Refining an antibody Fv against a DUF4440 protein

The target is a DUF4440 domain-containing protein from Bacteroidota, possibly one domain of a longer chain.

Target sequence: MKTTPVLQLHKELLAAIAAKNEPFLREHIRQEFLFTSANADVLNKEAFVKGFAMNPALKLPLFEPSGQQVIMVNETAIVTAVVHINIIRGNNAPEELWERITETYIQDKGQWKLLASQATFIRR

Starting Fv: VH: DVQLQESGPGLVKPSQSLSLTCTVTGYSITGGYSWNWIRQFPGNELEWMGYIYSRGRTYYNPSLKSRISITRDTSKNQFFLQLNPVTTEDTATYYCARSMLFGFSLAYWGQGTLVTVSA VL: DIKMTQSPSLMSASPGEKVTMTCSASSSVYYVYWYQQKPRSSPKPWIYLTSFLNSGVPARFSGSGSGTSYSLTISSMEAEDAATYYCQQSDGNSSTFGAGTKLEIK

Modelled complex:
Amino acid sequence: MKTTPVLQLHKELLAAIAAKNEPFLREHIRQEFLFTSANADVLNKEAFVKGFAMNPALKLPLFEPSGQQVIMVNETAIVTAVVHINIIRGNNAPEELWERITETYIQDKGQWKLLASQATFIRR
Amino acid sequence: DVQLQESGPGLVKPSQSLSLTCTVTGYSITGGYSWNWIRQFPGNELEWMGYIYSRGRTYYNPSLKSRISITRDTSKNQFFLQLNPVTTEDTATYYCARSMLFGFSLAYWGQGTLVTVSA
Amino acid sequence: DIKMTQSPSLMSASPGEKVTMTCSASSSVYYVYWYQQKPRSSPKPWIYLTSFLNSGVPARFSGSGSGTSYSLTISSMEAEDAATYYCQQSDGNSSTFGAGTKLEIK
Repeated sequence: MKTTPVLQLHKELLAAIAAKNEPFLREHIRQEFLFTSANADVLNKEAFVKGFAMNPALKLPLFEPSGQQVIMVNETAIVTAVVHINIIRGNNAPEELWERITETYIQDKGQWKLLASQATFIRR
Repeated sequence: DVQLQESGPGLVKPSQSLSLTCTVTGYSITGGYSWNWIRQFPGNELEWMGYIYSRGRTYYNPSLKSRISITRDTSKNQFFLQLNPVTTEDTATYYCARSMLFGFSLAYWGQGTLVTVSA
Repeated sequence: DIKMTQSPSLMSASPGEKVTMTCSASSSVYYVYWYQQKPRSSPKPWIYLTSFLNSGVPARFSGSGSGTSYSLTISSMEAEDAATYYCQQSDGNSSTFGAGTKLEIK
């Protein structure tokens, strides 16, 4: 049982969000994907990709995970991390945020893919 | 069960200040989202006026920037609109609303309060 | 500063009719948001990201469009659909609304 592949994917997915790498996101996120934002909005894959990750009005000059923990059960992995975020909405100044995320990965024919993600604000 | 409710005087004289309160229950105004004021003129046109973000930063419609102030009292879970000075063209129904979808959409509107500006 | 123009300002439809109303932006936008408002009520979010229905919105509603041209369609009019519909664009901070399309039942 190896955690390195799922931890690498986790880092690559967050980097792909920040870099707006749509092909990578669509390849590694399950069609059944659900995202729960720190504000409790629930988005399916298309709404997450279009409304968050690929939204030209949102930029993430800082989007860095740390403190990763992994739990693996059969073909499922749960990854938690803290994410340090600078977000720019439209033409406004950057806003700094800290979130704890929990991600659920499922192994599909030997490849890990993201099935669910949930965020919570960390008060600073 | 997020609820927003507007309150304040329904009649204001020209050249005076319009002040409204939005009282929020079911969610902390410091917990997330932007907390917006929108008005609807007698012809039904909607105008976004501005917001205060959960972390305290404000953003205003440029057409109102010289006259608008949005503030809050986090201990009472309330935020406020001040528009000064007003003219009869500020007669409208005023709504408060919480954002959704990372600020792109407005959910959870109050019921609105009519403010008439008349001599 | 983007102007949103809705057409028509007023329309009527009989039960069962297909209804289409439009929303035009003065310059290209990425997404449009629709709100339904009934008399004596506040606006309600109805369609988001141009084409996604908010929770509780009947499947007979749809949204489409890109660039400067967007529409809301009701595949088969029902009496409860009589309302004013507003389109909106946003950059995540500020918002601009159209003037609304009032839809009446015949």

The site spans a helical stretch (E46 to M54), strand residues including D41, L43, E95 and F121, and loops around N39, N55 to L58 and R89 to P94. Binder residues carry a VH or VL label; all others belong to the target. Numbering is sequential along each chain, not by an antibody scheme. All structures and outcomes here are computed predictions, untested by experiment.

1. Q: What happens with VH Y27->N in CDR-H1 and VH F104->L in CDR-H3? A: The pair is predicted to be severely damaging. VH Y27 only grazes N39, whereas VH F104 lies against N55, A57 and L58. Leucine may cover that patch poorly, but the variant has no reliable pose to inspect. The starting design stays.

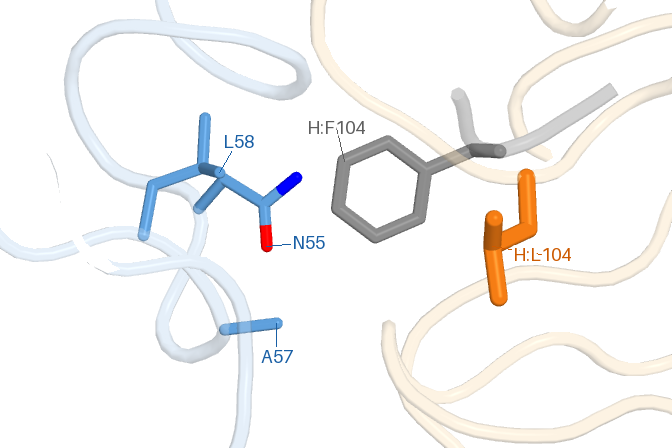
VH F104->L near N55, A57 and L58, with the old side chain gray, the new one orange and target residues blue. In every panel, a dashed line is a polar contact in that particular model; the description keeps to bonds found in a majority of the models.

2. Q: How do VH Y53->M and VH Y59->L in CDR-H2 fare with VL D91->Y in CDR-L3? A: They are predicted to be highly damaging and are dropped. Originally, VH Y53 hydrogen-bonds to R89 and E95, VH Y59 rests on N92, and VL D91 skims A57, R89 and G90. Methionine cannot replace those hydrogen bonds, though no dependable pose emerges to confirm a cause.

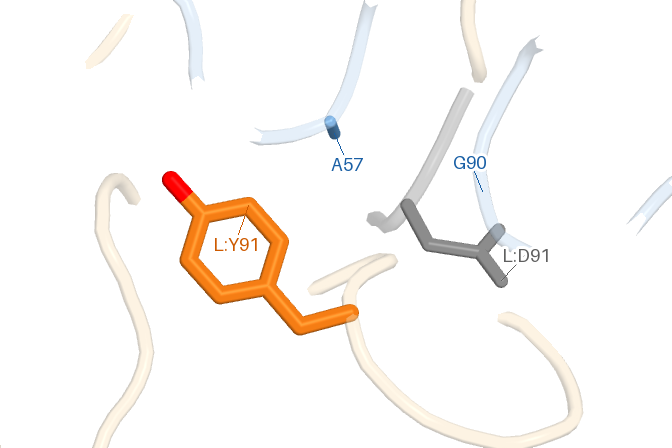
VL D91->Y near A57 and G90, with the variant laid onto the earlier design's pose.

3. Q: What about VH S34->D (CDR-H1), VH R55->F (CDR-H2) and VL G92->A (CDR-L3)? A: This variant is predicted to be advantageous and becomes the best design so far. VH D34 forms a salt bridge with R89, where serine had no steady contact. VH F55 leaves arginine's place beside E95 to lie on L97, F121 and R123. VL 92 stays peripheral. Charge pairing and hydrophobic packing plausibly both help.

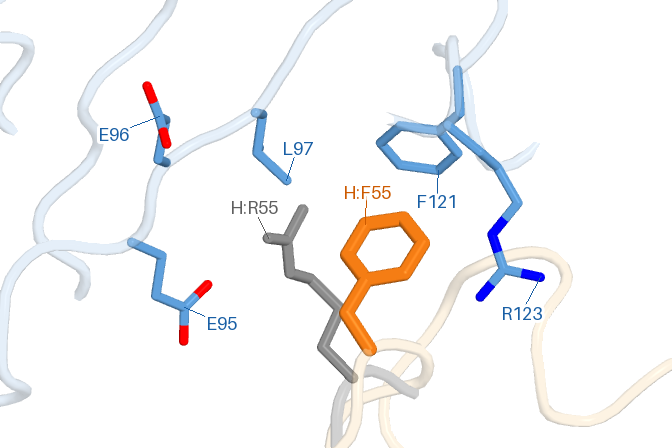
VH R55->F among E95, E96, L97, F121 and R123.

4. Q: What follows from VH S54->Y and VH R57->N in CDR-H2? A: They are predicted to be tolerated, without gain, and are not kept. VH Y54 reaches F121, where serine had no steady partner, but VH F55 loses F121 and R123. VH N57 gives up arginine's hydrogen bond to the P94 backbone. Gains and losses may cancel.

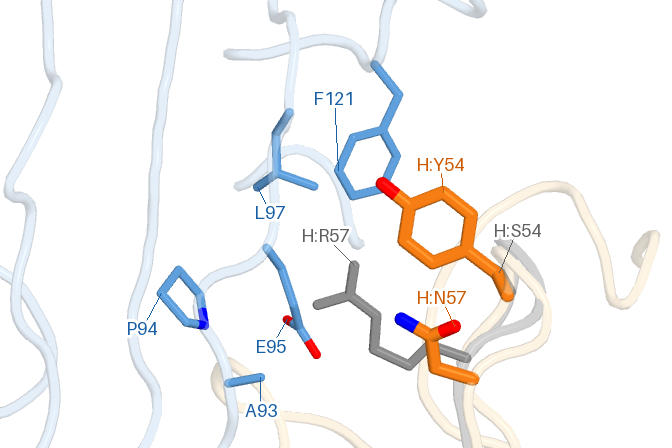
VH R57->N and VH S54->Y near P94, E95, L97 and F121.

5. Q: What is the effect of VH Y33->G (CDR-H1) with VL N54->A (CDR-L2)? A: The combination is predicted to be advantageous and is carried forward. Glycine gives up tyrosine's side-chain contacts with N39 but keeps the hydrogen bond from its own backbone, and VH R98 now bonds to the N39 backbone. Removing the ring may make room. VL 54 has no steady contact either way.

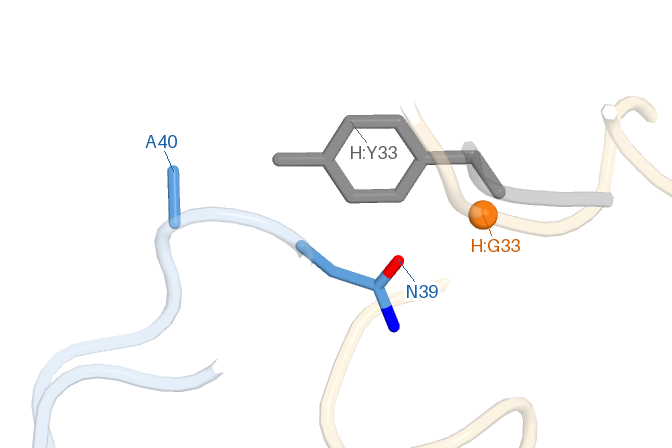
VH Y33->G beside N39 and A40.

6. Q: How do VH F55->R and VH Y59->N (CDR-H2) combine with VH M100->R (CDR-H3)? A: Together they are predicted to be damaging, and none is kept. VH R55 trades L97, F121 and R123 for a hydrogen bond to the E96 backbone. VH N59 loses tyrosine's bond to E95 and only brushes N92. VH R100 adds a salt bridge to methionine's contact with D41, apparently too little to compensate.

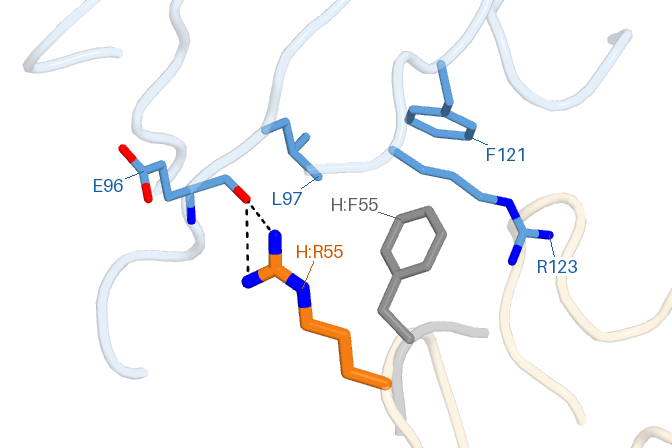
VH F55->R near E96, L97, F121 and R123.

7. Q: What do VH G31->L (CDR-H1) and VL F52->L (CDR-L2) do? A: They are predicted to be advantageous, giving a new best design so far. VH 31 remains marginal, near F121, while VL L52 keeps E46 and A47 but releases K50. Elsewhere, VH Y27 settles against N39, and VH Y53 shifts from E95 to R89 and N92. The gain may be indirect, since the mutated residues' contacts do not explain it.

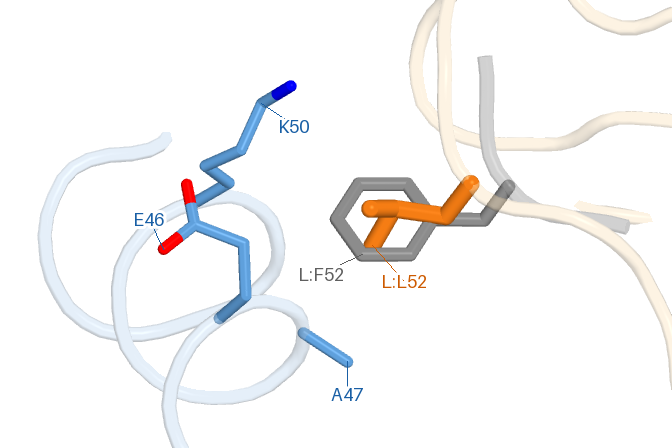
VL F52->L beside E46, A47 and K50.

8. Q: What comes of VH G32->A, VH Y51->H and VH F104->Y, one in each VH CDR? A: This set is predicted to be damaging and is discarded. VH A32 gains contact with F121, but the shorter VH H51 loses tyrosine's hydrogen bonds to R89 and N92. VH Y104 bonds to N55 and leaves L58. Either loss could be responsible.

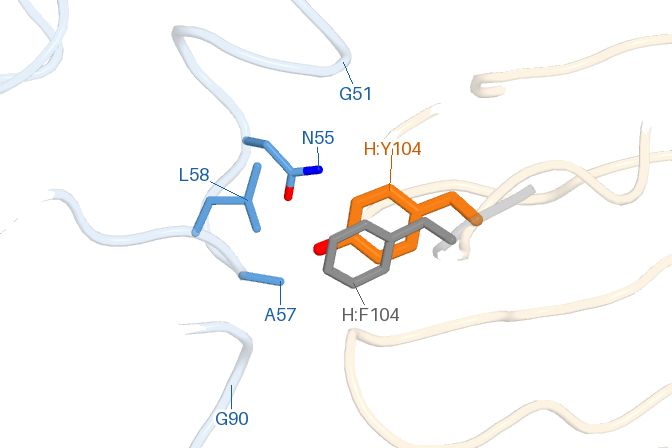
VH F104->Y near N55, A57, L58 and G90.

9. Q: What about VH Y53->F (CDR-H2), VH F104->G (CDR-H3) and VL Y48->H (framework)? A: The prediction is strongly damaging, so the best design so far stands. Lacking a hydroxyl, VH F53 loses the bond to N92 and moves from R89 to E95. VH G104 has no side chain to cover A57 and L58, and VL 48 loses a faint contact with A47. The VH losses probably matter more.

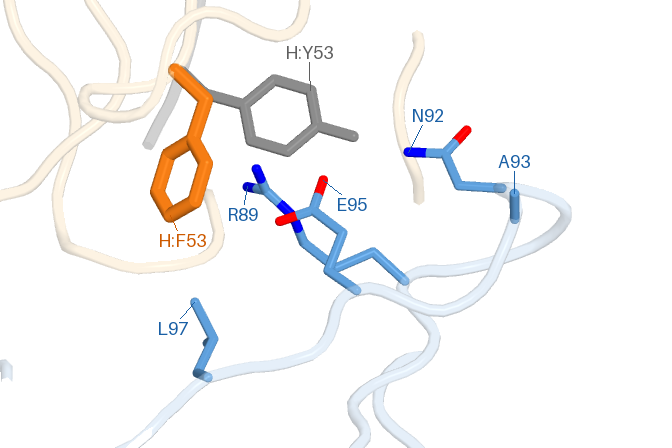
VH Y53->F near R89, N92 and E95.

10. Q: How does the Fv respond to VH Y59->E (CDR-H2) and VL Y48->W (framework)? A: The pair is predicted to be tolerated, with no real change, and is not adopted. VH E59 retains N92 but loses N91. The larger VL W48 lies on L43 and A47, where tyrosine only skimmed A47. Both positions seem to allow some variety.

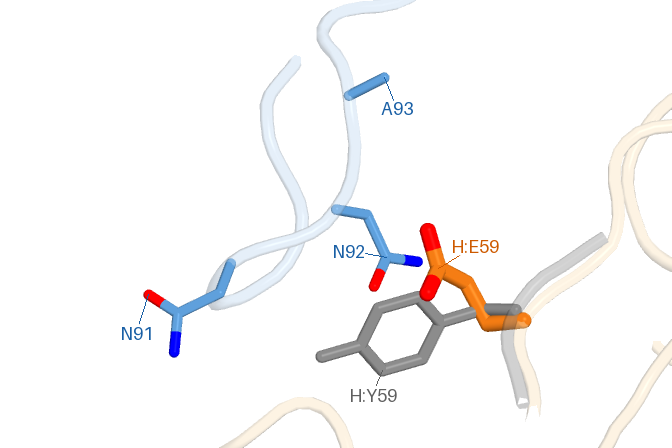
VH Y59->E near N91, N92 and A93.

11. Q: What happens with VH T30->S (CDR-H1) and VH F102->M (CDR-H3)? A: This variant is predicted to be tolerated but no better, and is set aside. VH 30 grazes R123 either way. VH M102 loses F52 and I87 but keeps L58 and R89, including its own backbone's hydrogen bond to R89. A long, flexible hydrophobic side chain can apparently stand in for the ring.

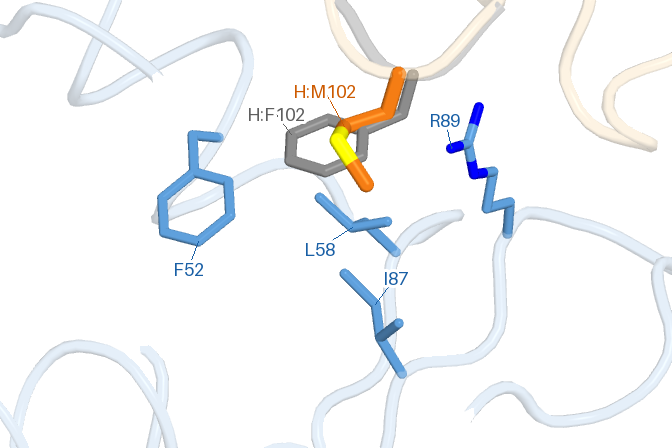
VH F102->M among F52, L58, I87 and R89.

12. Q: What results from VH D34->I (CDR-H1) with VL L52->V (CDR-L2)? A: These mutations are predicted to be severely damaging and are rejected. Uncharged VH I34 forfeits the R89 salt bridge and only brushes N39, while VH Y53 and VH S54 also lose R89. The shorter VL V52 leaves E46 and A47. Losing the charge pair is a likely cause, though not isolated.

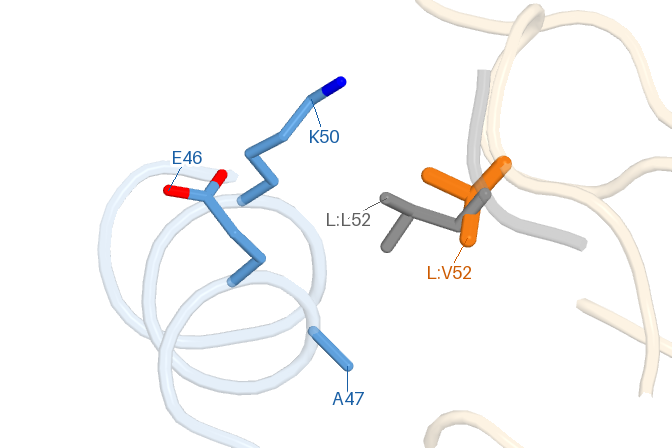
VL L52->V near E46, A47 and K50.

13. Q: How do VH G33->F (CDR-H1) and VH F102->V (CDR-H3) fare? A: They are predicted to be highly damaging and are dropped. VH F33 lies on N39 without glycine's backbone hydrogen bond. VH V102 contacts L43 and G51 instead of F52, L58, I87 and R89. Unlike methionine, valine may be too short to fill that space.

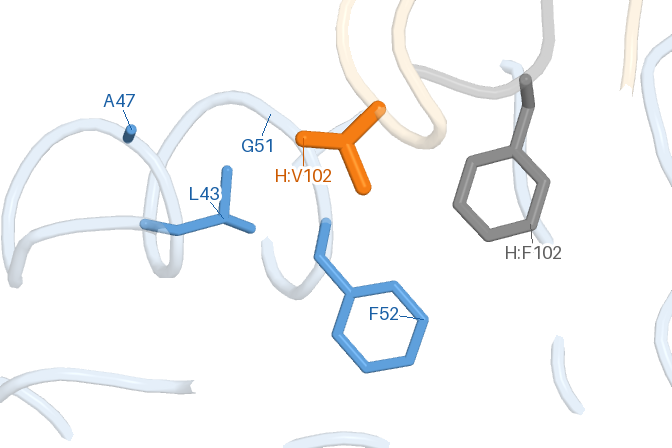
VH F102->V near L43, G51 and F52, with the old binder laid onto the new pose.

14. Q: What about VH Y51->W and VH R57->S in CDR-H2? A: The variant is predicted to be damaging and is not kept. VH W51 loses the hydrogen bonds to R89 and N92, and VH S57 loses P94 and E95. Since variant 4 tolerates replacing VH R57, and histidine at VH 51 also accompanies a decline, the missing tyrosine hydroxyl is the likelier cause.

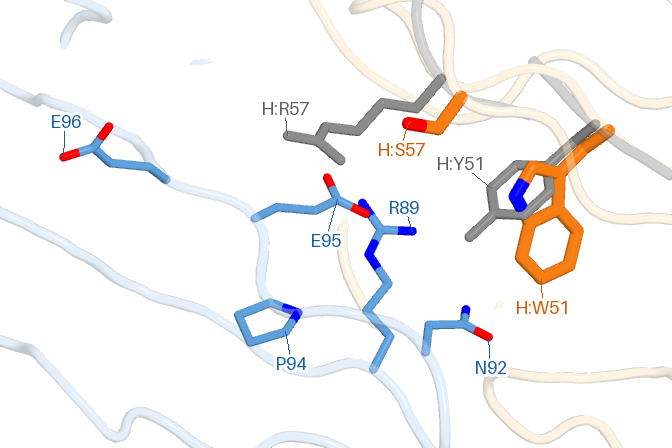
VH Y51->W and VH R57->S near R89, N92, P94 and E95.

15. Q: What does VH F104->L (CDR-H3) do alongside VL S51->K (CDR-L2)? A: The prediction is damaging, leaving the best design so far unchanged. VH L104 withdraws from A57 and L58 and only grazes N55. VL K51 replaces serine's hydrogen bond to K50 with a positive charge close to that lysine. Poorer packing and repulsion may both contribute.

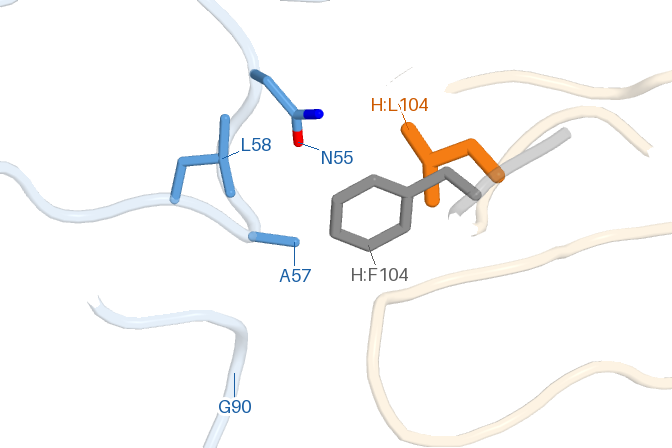
VH F104->L near N55, A57 and L58.

16. Q: What is the outcome of VH G33->F (CDR-H1) with VL L52->I (CDR-L2)? A: It is predicted to be damaging, and neither mutation is retained. VL I52 preserves leucine's contacts with E46 and A47. VH F33 again trades the backbone bond to N39 for packing, while VH S54 loses R89 and E95. This points toward bulk at VH 33 disturbing the fit.

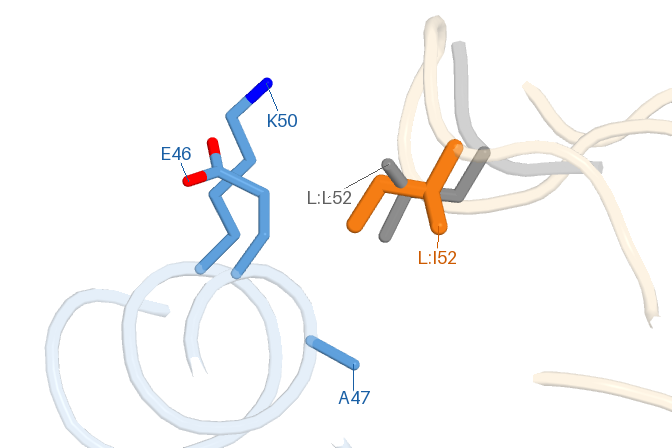
VL L52->I beside E46, A47 and K50.

17. Q: How do VH G33->Y (CDR-H1) and VH L101->R (CDR-H3) perform? A: They are predicted to be strongly damaging and are discarded. VH Y33 contacts N39 and hydrogen-bonds to D41 but loses the backbone bond to N39. VH R101 leaves the nonpolar patch at L43 and G51 for N39 and F121, and VH Y53 loses its grip on R89 and its bond to N92. The new polar contacts seem unable to repay these losses.

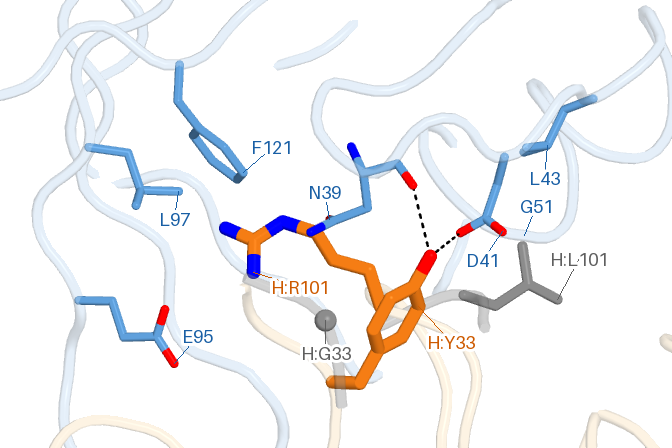
VH L101->R and VH G33->Y near N39, D41, L43, G51 and F121.

The overall best is variant 7, which carries VH G31->L, VH Y33->G, VH S34->D, VH R55->F, VL F52->L, VL N54->A and VL G92->A. It is predicted to be far better than the start, with a confidently modelled interface.

Final Fv: VH: DVQLQESGPGLVKPSQSLSLTCTVTGYSITLGGDWNWIRQFPGNELEWMGYIYSFGRTYYNPSLKSRISITRDTSKNQFFLQLNPVTTEDTATYYCARSMLFGFSLAYWGQGTLVTVSA VL: DIKMTQSPSLMSASPGEKVTMTCSASSSVYYVYWYQQKPRSSPKPWIYLTSLLASGVPARFSGSGSGTSYSLTISSMEAEDAATYYCQQSDANSSTFGAGTKLEIK

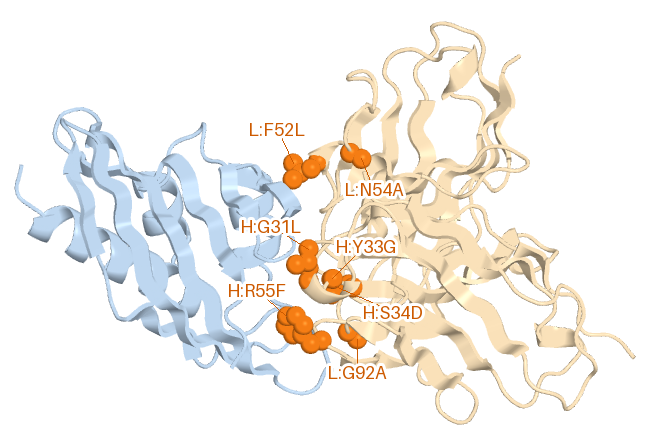
The whole final complex, with the target pale blue, the binder pale orange and side chains that differ from the start as orange spheres.

What does this target want? Every variant combines mutations, so individual preferences are inferred. The predictions favor a polar network around R89, N92 and E95: aspartate at VH 34, tyrosines at VH 51 and VH 53, and support from VH S54. Around N39 and D41, they favor glycine at VH 33, with VH Y27 and VH R98 supplying hydrogen bonds and a salt bridge.

They also favor hydrophobic cover: phenylalanine at VH 55 over F121 and R123, leucine at VH 101 against L43, phenylalanine or methionine at VH 102 beside L58 and R89, and phenylalanine at VH 104 over A57 and L58. Along the helix, VL L52 meets E46 and A47, and VL S51 bonds to K50.

The predictions argue against rings at VH 33, a short side chain at VH 102, replacing VH F104, arginine at VH 55 or VH 101, positive charge beside K50, and stripping R89 of its polar partners.